User: The target is cytidine deaminase: MHPEDWQALHDRLLPEAIAAAASAWCPHSEFPVGAALLTADDRVIRGCNVENVSFGLTNCAERSALFSAISQGLAAGSFKGMLVYAPKVPVISPCGACRQVMLELMALDCPVICVGHDPAATRHWTVGKLLPGAFCEF
The starting binder is a nanobody: QVQLVESGGGLVQPGGSLRLSCVASGFTSSSYRMNWFRQAPGKEREFVAGVFSKDDFKYYADSVKGRFTVSRDDAKNTVYLQMNSLKPEDTGVYYCKRIDYKYRIQLWGQGTQVTVSS

The two are predicted to dock like this:
């Protein structure tokens, strides 16, 4: 992916991910996260973290966006990119559970951009690079 | 009965300043988030700035960083948006939104118009 394509994806998705973080239900951690998922037809699906006092029931922003997309009838593997934003850290990193769900629902070469409050710390990933050697067959 | 009322909008020249207020009434909670959004004609609402009540953490849209400051006065149940170095692209209706964890609601104010024009 060319540097210009990364920048275009970032500029397209960041405002959406920031808006998603503004809706986060995070009373326990106060750690808002927003995700923006770009669909094949150039729409954006937002997700935010939704916490539970039993943290095992907490749903991350990335999974919220992906589950919503599938529930709306969008095809697994059809997404053109995702951006994940967290304002309270220099840069966010998707958790292992989210990486596994990304691997299931997104193409291996699908771009994932991770953003925090430090633009210089922004990271570019692909789904396959986030979870190399993952469990993906049964 | 709970409500949010924005005030402080108006007409201002480019480079000018305004301070918006969002007064929350009927709330007794100290556990909330307050966000500012804005909506230009023909566009969707966009996030501007936010603050957490618990730790006073503040965050901003890139387009307003360094120019806008959010603040709180809990004794008055008020959240402010100080808008400096205003530009024509800041024109729109400004809304406050409260996520209140005690009342388990998300509530919008009615909005206040900001117009930046020569």
């Amino acid at each position: 992916m060319h540097p210009e394509d990364w920048q275009a994806l970032h500029d397209r998705l960041l405002p959406e991910a920031i808006a998603a973080a503004a809706s986060a239900w995070c009373p326990h951690s106060e750690f808002p996260v927003g995700a923006a998922l770009l669909t094949a037809d150039d729409r954006v699906i937002r997700g935010c973290n939704v916490e539970n006092v039993s943290f095992g029931l907490t749903n991350c922003a990335e999974r919220s966006a992906l589950f919503s997309a599938i529930s709306q009838g969008l095809a697994a593997g059809s997404f053109k990119g995702m951006l994940v934003y967290a304002p309270k850290v220099p840069v966010i990193s998707p958790c292992g559970a989210c990486r596994q769900v990304m691997l299931e629902l997104m193409a291996l070469d699908c771009p994932v951009i991770c953003v925090g409050h430090d633009p210089a710390a922004t990271r570019h990933w692909t789904v396959g690079k986030l979870l190399p050697g993952a469990f993906c067959e049964f | 009965q709970v409500q949010l009322v924005e005030s402080g909008g108006g007409l201002v020249q480019p480079g000018g300043s305004l301070r918006l207020s969002c007064v929350a009434s009927g709330f007794t909670s100290s556990s909330y988030r307050m966000n500012w959004f804005r909506q230009a004609p023909g566009k969707e609402r966009e996030f501007v700035a936010g603050v957490f009540s618990k730790d006073d953490f503040k965050y901003y849209a890139d387009s307003v960083k360094g120019r806008f400051t959010v603040s709180r006065d809990d004794a008055k149940n008020t959240v402010y948006l100080q808008m400096n170095s205003l530009k024509p692209e800041d024109t729109g209706v400004y809304y406050c939104k409260r996520i209140d964890y005690k009342y388990r609601i998300q509530l919008w104010g009615q909005g206040t118009q900001v117009t930046v024009s020569s």
Where do they meet?

Advisor: With each chain numbered sequentially, the site covers the target's helix from Ile18 to Ser23, the following loop through Pro32, and a patch around Pro87 and Lys88. The binder's CDR1 and framework meet the helix, CDR2 reaches Glu30, Pro32, Pro87 and Lys88, and CDR3 lies along Ser23, Trp25 and Pro27. All structures and outcomes here are computational estimates, not measurements.

User: With that design as the reference, what does Phe57Tyr/Arg104His do?

Advisor: It scores far below the reference. The binder's Phe57 in CDR2 rests against the target's Pro87 and Lys88, while Arg104 in CDR3 only grazes Trp25. The variant has no reliable pose, so contacts cannot show which change is responsible.

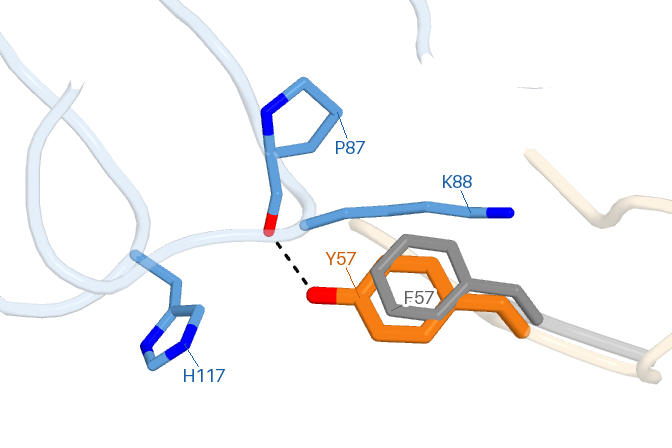
Phe57Tyr near the target's Pro87, Lys88 and His117, with the old side chain gray, the new one orange and target residues blue. Only one of the repeated predictions is pictured each time, with dashes for its possible hydrogen bonds; the text goes by what most predictions agree on, which may be fewer bonds.

User: What about Ser31His/Lys54Arg?

Advisor: This pair is predicted to bind more tightly and becomes the reference. In CDR1, Ser31 has no steady contact, whereas histidine reaches the target's Pro27, touching it and hydrogen-bonding to its backbone and to Glu30. Arg54 in CDR2 lies against Glu30 as lysine does. Histidine's longer reach plausibly helps, though neither change is tested alone.

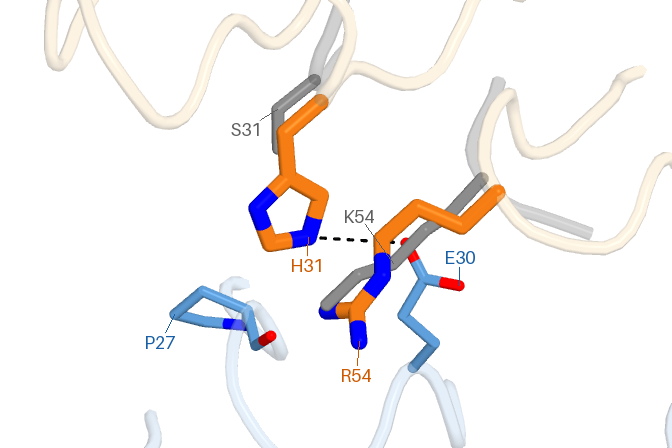
Ser31His/Lys54Arg with the target's Pro27 and Glu30.

User: How does Phe52Trp/Ile99Thr fare?

Advisor: It underperforms in silico. In CDR2, Trp52 keeps phenylalanine's contacts with the target's Glu30, Pro32 and Lys88 and adds Cys26. In CDR3, the smaller Thr99 holds Trp25 but loses isoleucine's contact with Ser23. The binder's Asn35 also loses its hydrogen bond to the target's Ala22 backbone, although Arg33 gains one.

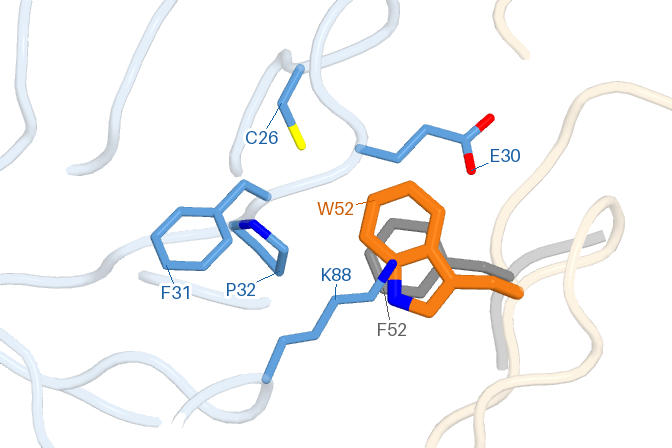
Phe52Trp amid the target's Cys26, Glu30, Pro32 and Lys88.

User: And Phe52Trp alone?

Advisor: The predicted effect is negative. Tryptophan again reaches the target's Cys26, and the binder's Arg54 gains a salt bridge with Glu30, but its Tyr101 loses contact with Cys26. The larger ring may crowd its neighbors, so an added contact need not be a gain.

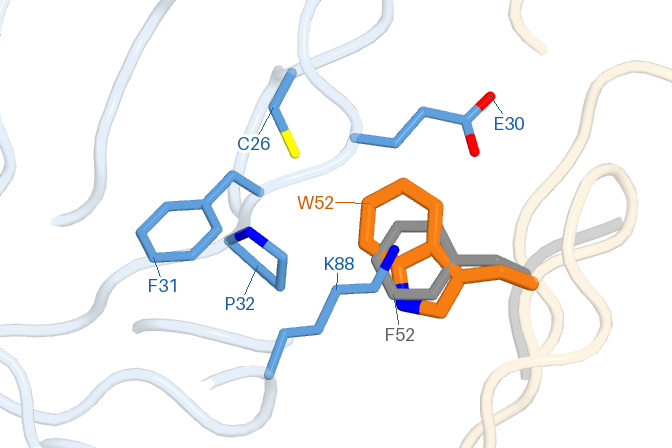
Phe52Trp beside the target's Cys26, Glu30, Pro32 and Lys88.

User: What happens with Asn35Thr/Tyr101Arg?

Advisor: Binding is predicted to be much weaker. In the reference, Asn35 in CDR1 hydrogen-bonds to the target's Ala22 backbone, and Tyr101 in CDR3 covers Trp25, Cys26 and Pro27. No dependable pose emerges for the variant, and either change could be the cause.

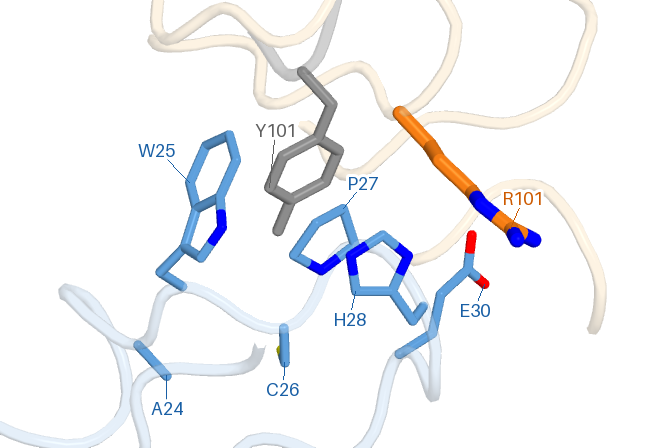
Tyr101Arg by the target's Trp25, Cys26 and Pro27.

User: And with Tyr59Phe/Tyr101Arg?

Advisor: That also scores far below the reference, without a trustworthy pose. Tyr59 in CDR2 normally touches the target's Pro87. The change shared with the previous trial, Tyr101Arg, puts a flexible, charged side chain where a ring covers the target's largely nonpolar Trp25 to Pro27 stretch.

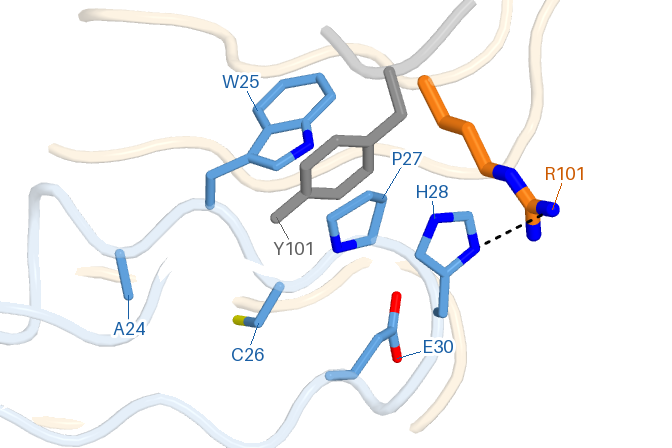
Tyr101Arg alongside the target's Trp25, Cys26 and Pro27.

User: What does Tyr59Phe do by itself?

Advisor: It scores about level with the reference and is not kept. Phe59 retains the target's Pro87 and adds Ala22, so the hydroxyl seems dispensable. This points to Tyr101Arg as the damaging change in the previous pair.

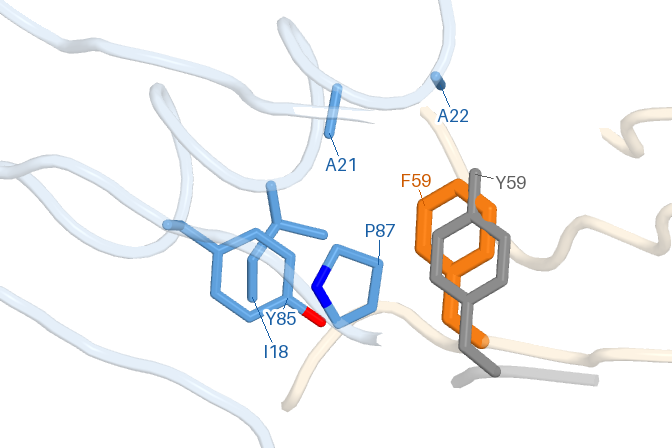
Tyr59Phe near the target's Ala22, Tyr85 and Pro87.

User: How about Arg54His/Asp55Trp?

Advisor: The predicted effect is strongly negative. In the reference's CDR2, Arg54 contacts the target's Glu30, and Asp55 forms a salt bridge with Lys88 despite sitting near the like-charged Glu30. Removing that pairing and adding bulk may both cost, but the variant's placement is too uncertain to tell.

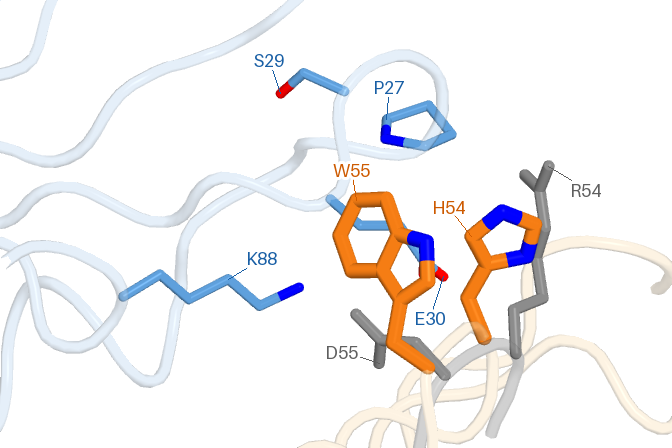
Arg54His/Asp55Trp laid onto the earlier design's pose, near the target's Glu30 and Lys88.

User: What comes of Phe52Lys/Asp100Val?

Advisor: It underperforms badly in silico, with no credible pose. The binder's Phe52 sits among the target's Glu30, Pro32 and Lys88, while Asp100 in CDR3 merely brushes Trp25. Lysine would remove a ring and bring positive charge near Lys88, a possible explanation that this pair cannot isolate.

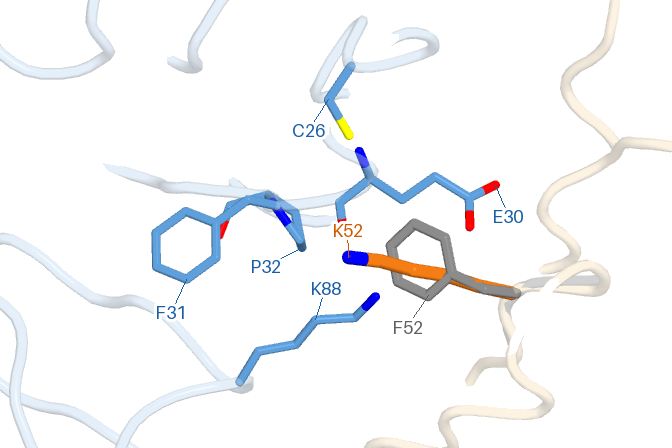
Phe52Lys laid onto the earlier design's pose, by the target's Glu30, Pro32 and Lys88.

User: And Arg33Phe?

Advisor: It scores far above the reference and replaces it. Arg33 in CDR1 touches the target's Ala22 and hydrogen-bonds to the backbone of Ala21 and Ala24. Phenylalanine gives up those bonds, keeps Ala22 and adds Pro32, while the binder's Tyr101 picks up a bond to the Ala24 backbone. A nonpolar ring probably suits this alanine and proline surface better than a charge that must shed water to bind.

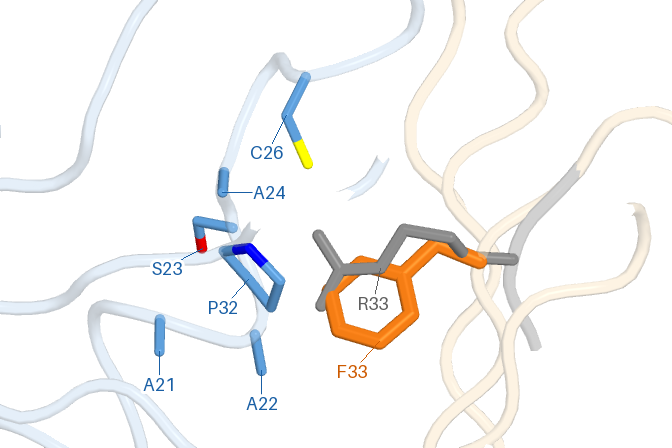
Arg33Phe with the target's Ala21, Ala22, Ala24 and Pro32.

User: What does Asn35Tyr/Tyr101Phe do?

Advisor: It outperforms the reference in silico and is carried forward. Tyr35 meets the target's Ala22 as asparagine now does, but with a broader face. Phe101 loses the Ala24 hydrogen bond yet still covers Trp25, Cys26 and Pro27. The binder's Phe33 trades Ala22 and Pro32 for Cys26 and Glu30, and its Lys97 gains a bond to the Ala22 backbone. A snugger overall fit may explain the gain, which belongs to the pair.

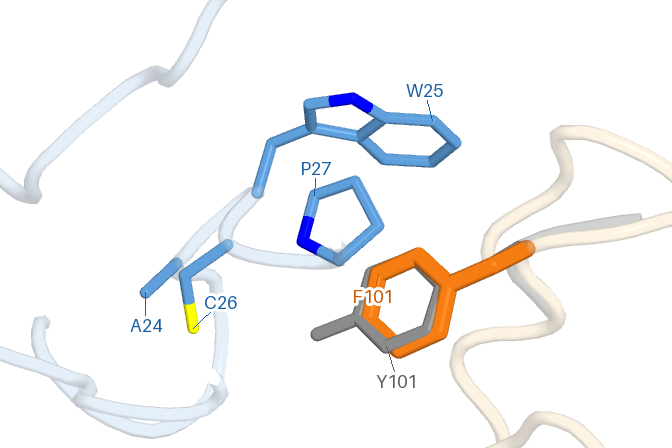
Tyr101Phe against the target's Ala24, Trp25, Cys26 and Pro27.

User: How does Tyr35Arg/Phe52Tyr compare?

Advisor: It is predicted to bind far more weakly, and its pose is unresolved. The binder's Tyr35 lies on the target's Ala22, and Phe52 on Pro32 and Lys88. A charge at the first spot or a hydroxyl at the second could disturb nonpolar packing.

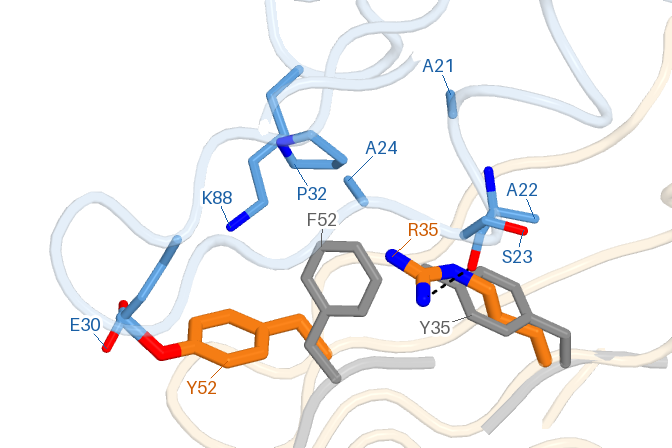
Tyr35Arg/Phe52Tyr near the target's Ala22, Pro32 and Lys88.

User: What about Phe57Pro/Tyr59Met?

Advisor: This scores far below the reference. Met59 keeps tyrosine's contacts with the target's Tyr85 and Pro87, but Pro57 leaves Pro87 and Lys88 and touches His117 instead. The binder's Asp55 loses its Lys88 salt bridge, and Arg54 loses Glu30. Proline may reshape CDR2, though its effect is not separated from methionine's.

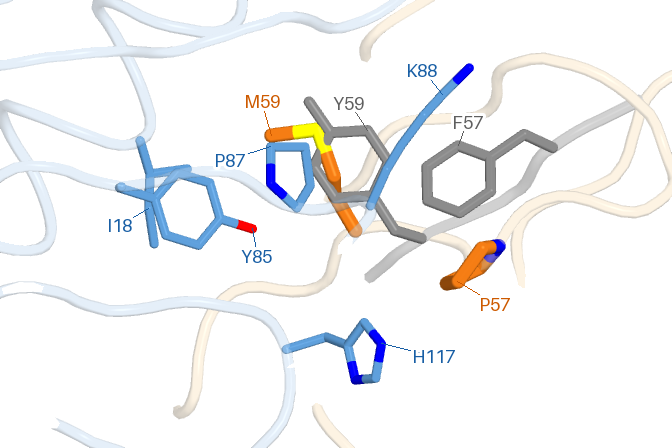
Phe57Pro/Tyr59Met with the target's Tyr85, Pro87, Lys88 and His117.

User: And Phe52Leu/Gln106Asn?

Advisor: The predicted effect is large and negative. Leucine stays nonpolar but lacks the flat ring that Phe52 sets against the target's Pro32 and Lys88. Gln106 in CDR3 hardly reaches Ser23, making position 52 the likelier cause, although there is no reliable pose to check.

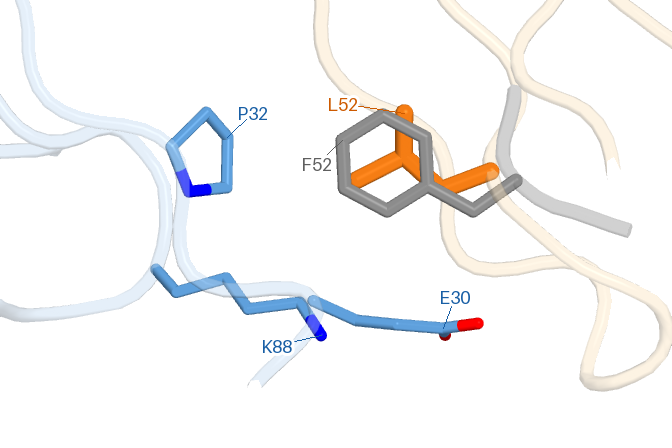
Phe52Leu laid onto the earlier design's pose, beside the target's Glu30, Pro32 and Lys88.

User: What happens with Phe33His/Tyr35Asn?

Advisor: It underperforms the reference in silico. His33 touches the target's Pro32 instead of Cys26 and Glu30, which the binder's Phe52 takes over. Asn35 only skims Ala22, and the binder's Lys97 loses its bond to that residue's backbone. Smaller, more polar side chains seem to fill this area less well.

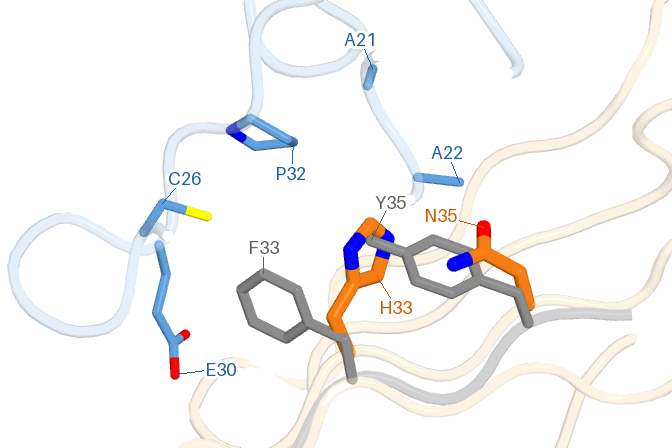
Phe33His/Tyr35Asn near the target's Ala22, Cys26, Glu30 and Pro32.

User: Which design comes out best overall?

Advisor: The one carrying Ser31His/Arg33Phe/Asn35Tyr/Lys54Arg/Tyr101Phe, which scores far above the start and has a confidently modelled interface.
Its sequence is: QVQLVESGGGLVQPGGSLRLSCVASGFTSSHYFMYWFRQAPGKEREFVAGVFSRDDFKYYADSVKGRFTVSRDDAKNTVYLQMNSLKPEDTGVYYCKRIDFKYRIQLWGQGTQVTVSS

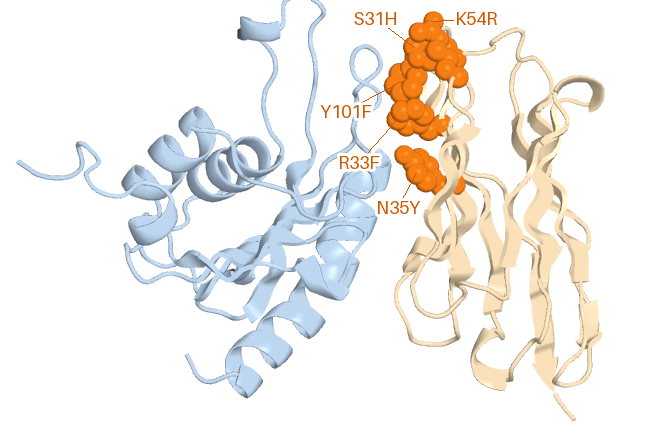
The final complex, with the target pale blue, the binder pale orange and side chains that differ from the start as orange spheres.

User: What does this target want from a binder?

Advisor: The predictions favor an aromatic center with polar contacts around it. The clearest single gain is the binder's Phe33, which ends up against the target's Cys26 and Glu30. The best design also sets Tyr35 on Ala22, Phe101 along Trp25 to Pro27, Phe52 on Pro32 and Lys88, and Phe57 on Pro87 and Lys88. Framework Phe37 and Phe47 cover the target's helix, Ile99 meets Ser23 and Trp25, and position 59 accepts tyrosine or phenylalanine where tested.

Around that center, the favored design pairs the binder's His31 and Arg54 with the target's Glu30, Asp55 with Lys88, and Lys97 with Ser23 and the Ala22 backbone.

The predictions disfavor arginine at binder positions 33 and 101, and tryptophan at 52. Every other replacement of Phe52, Asp55 or Phe57 also scores lower, as does arginine at 35, but these occur only in pairs, so they are weaker warnings.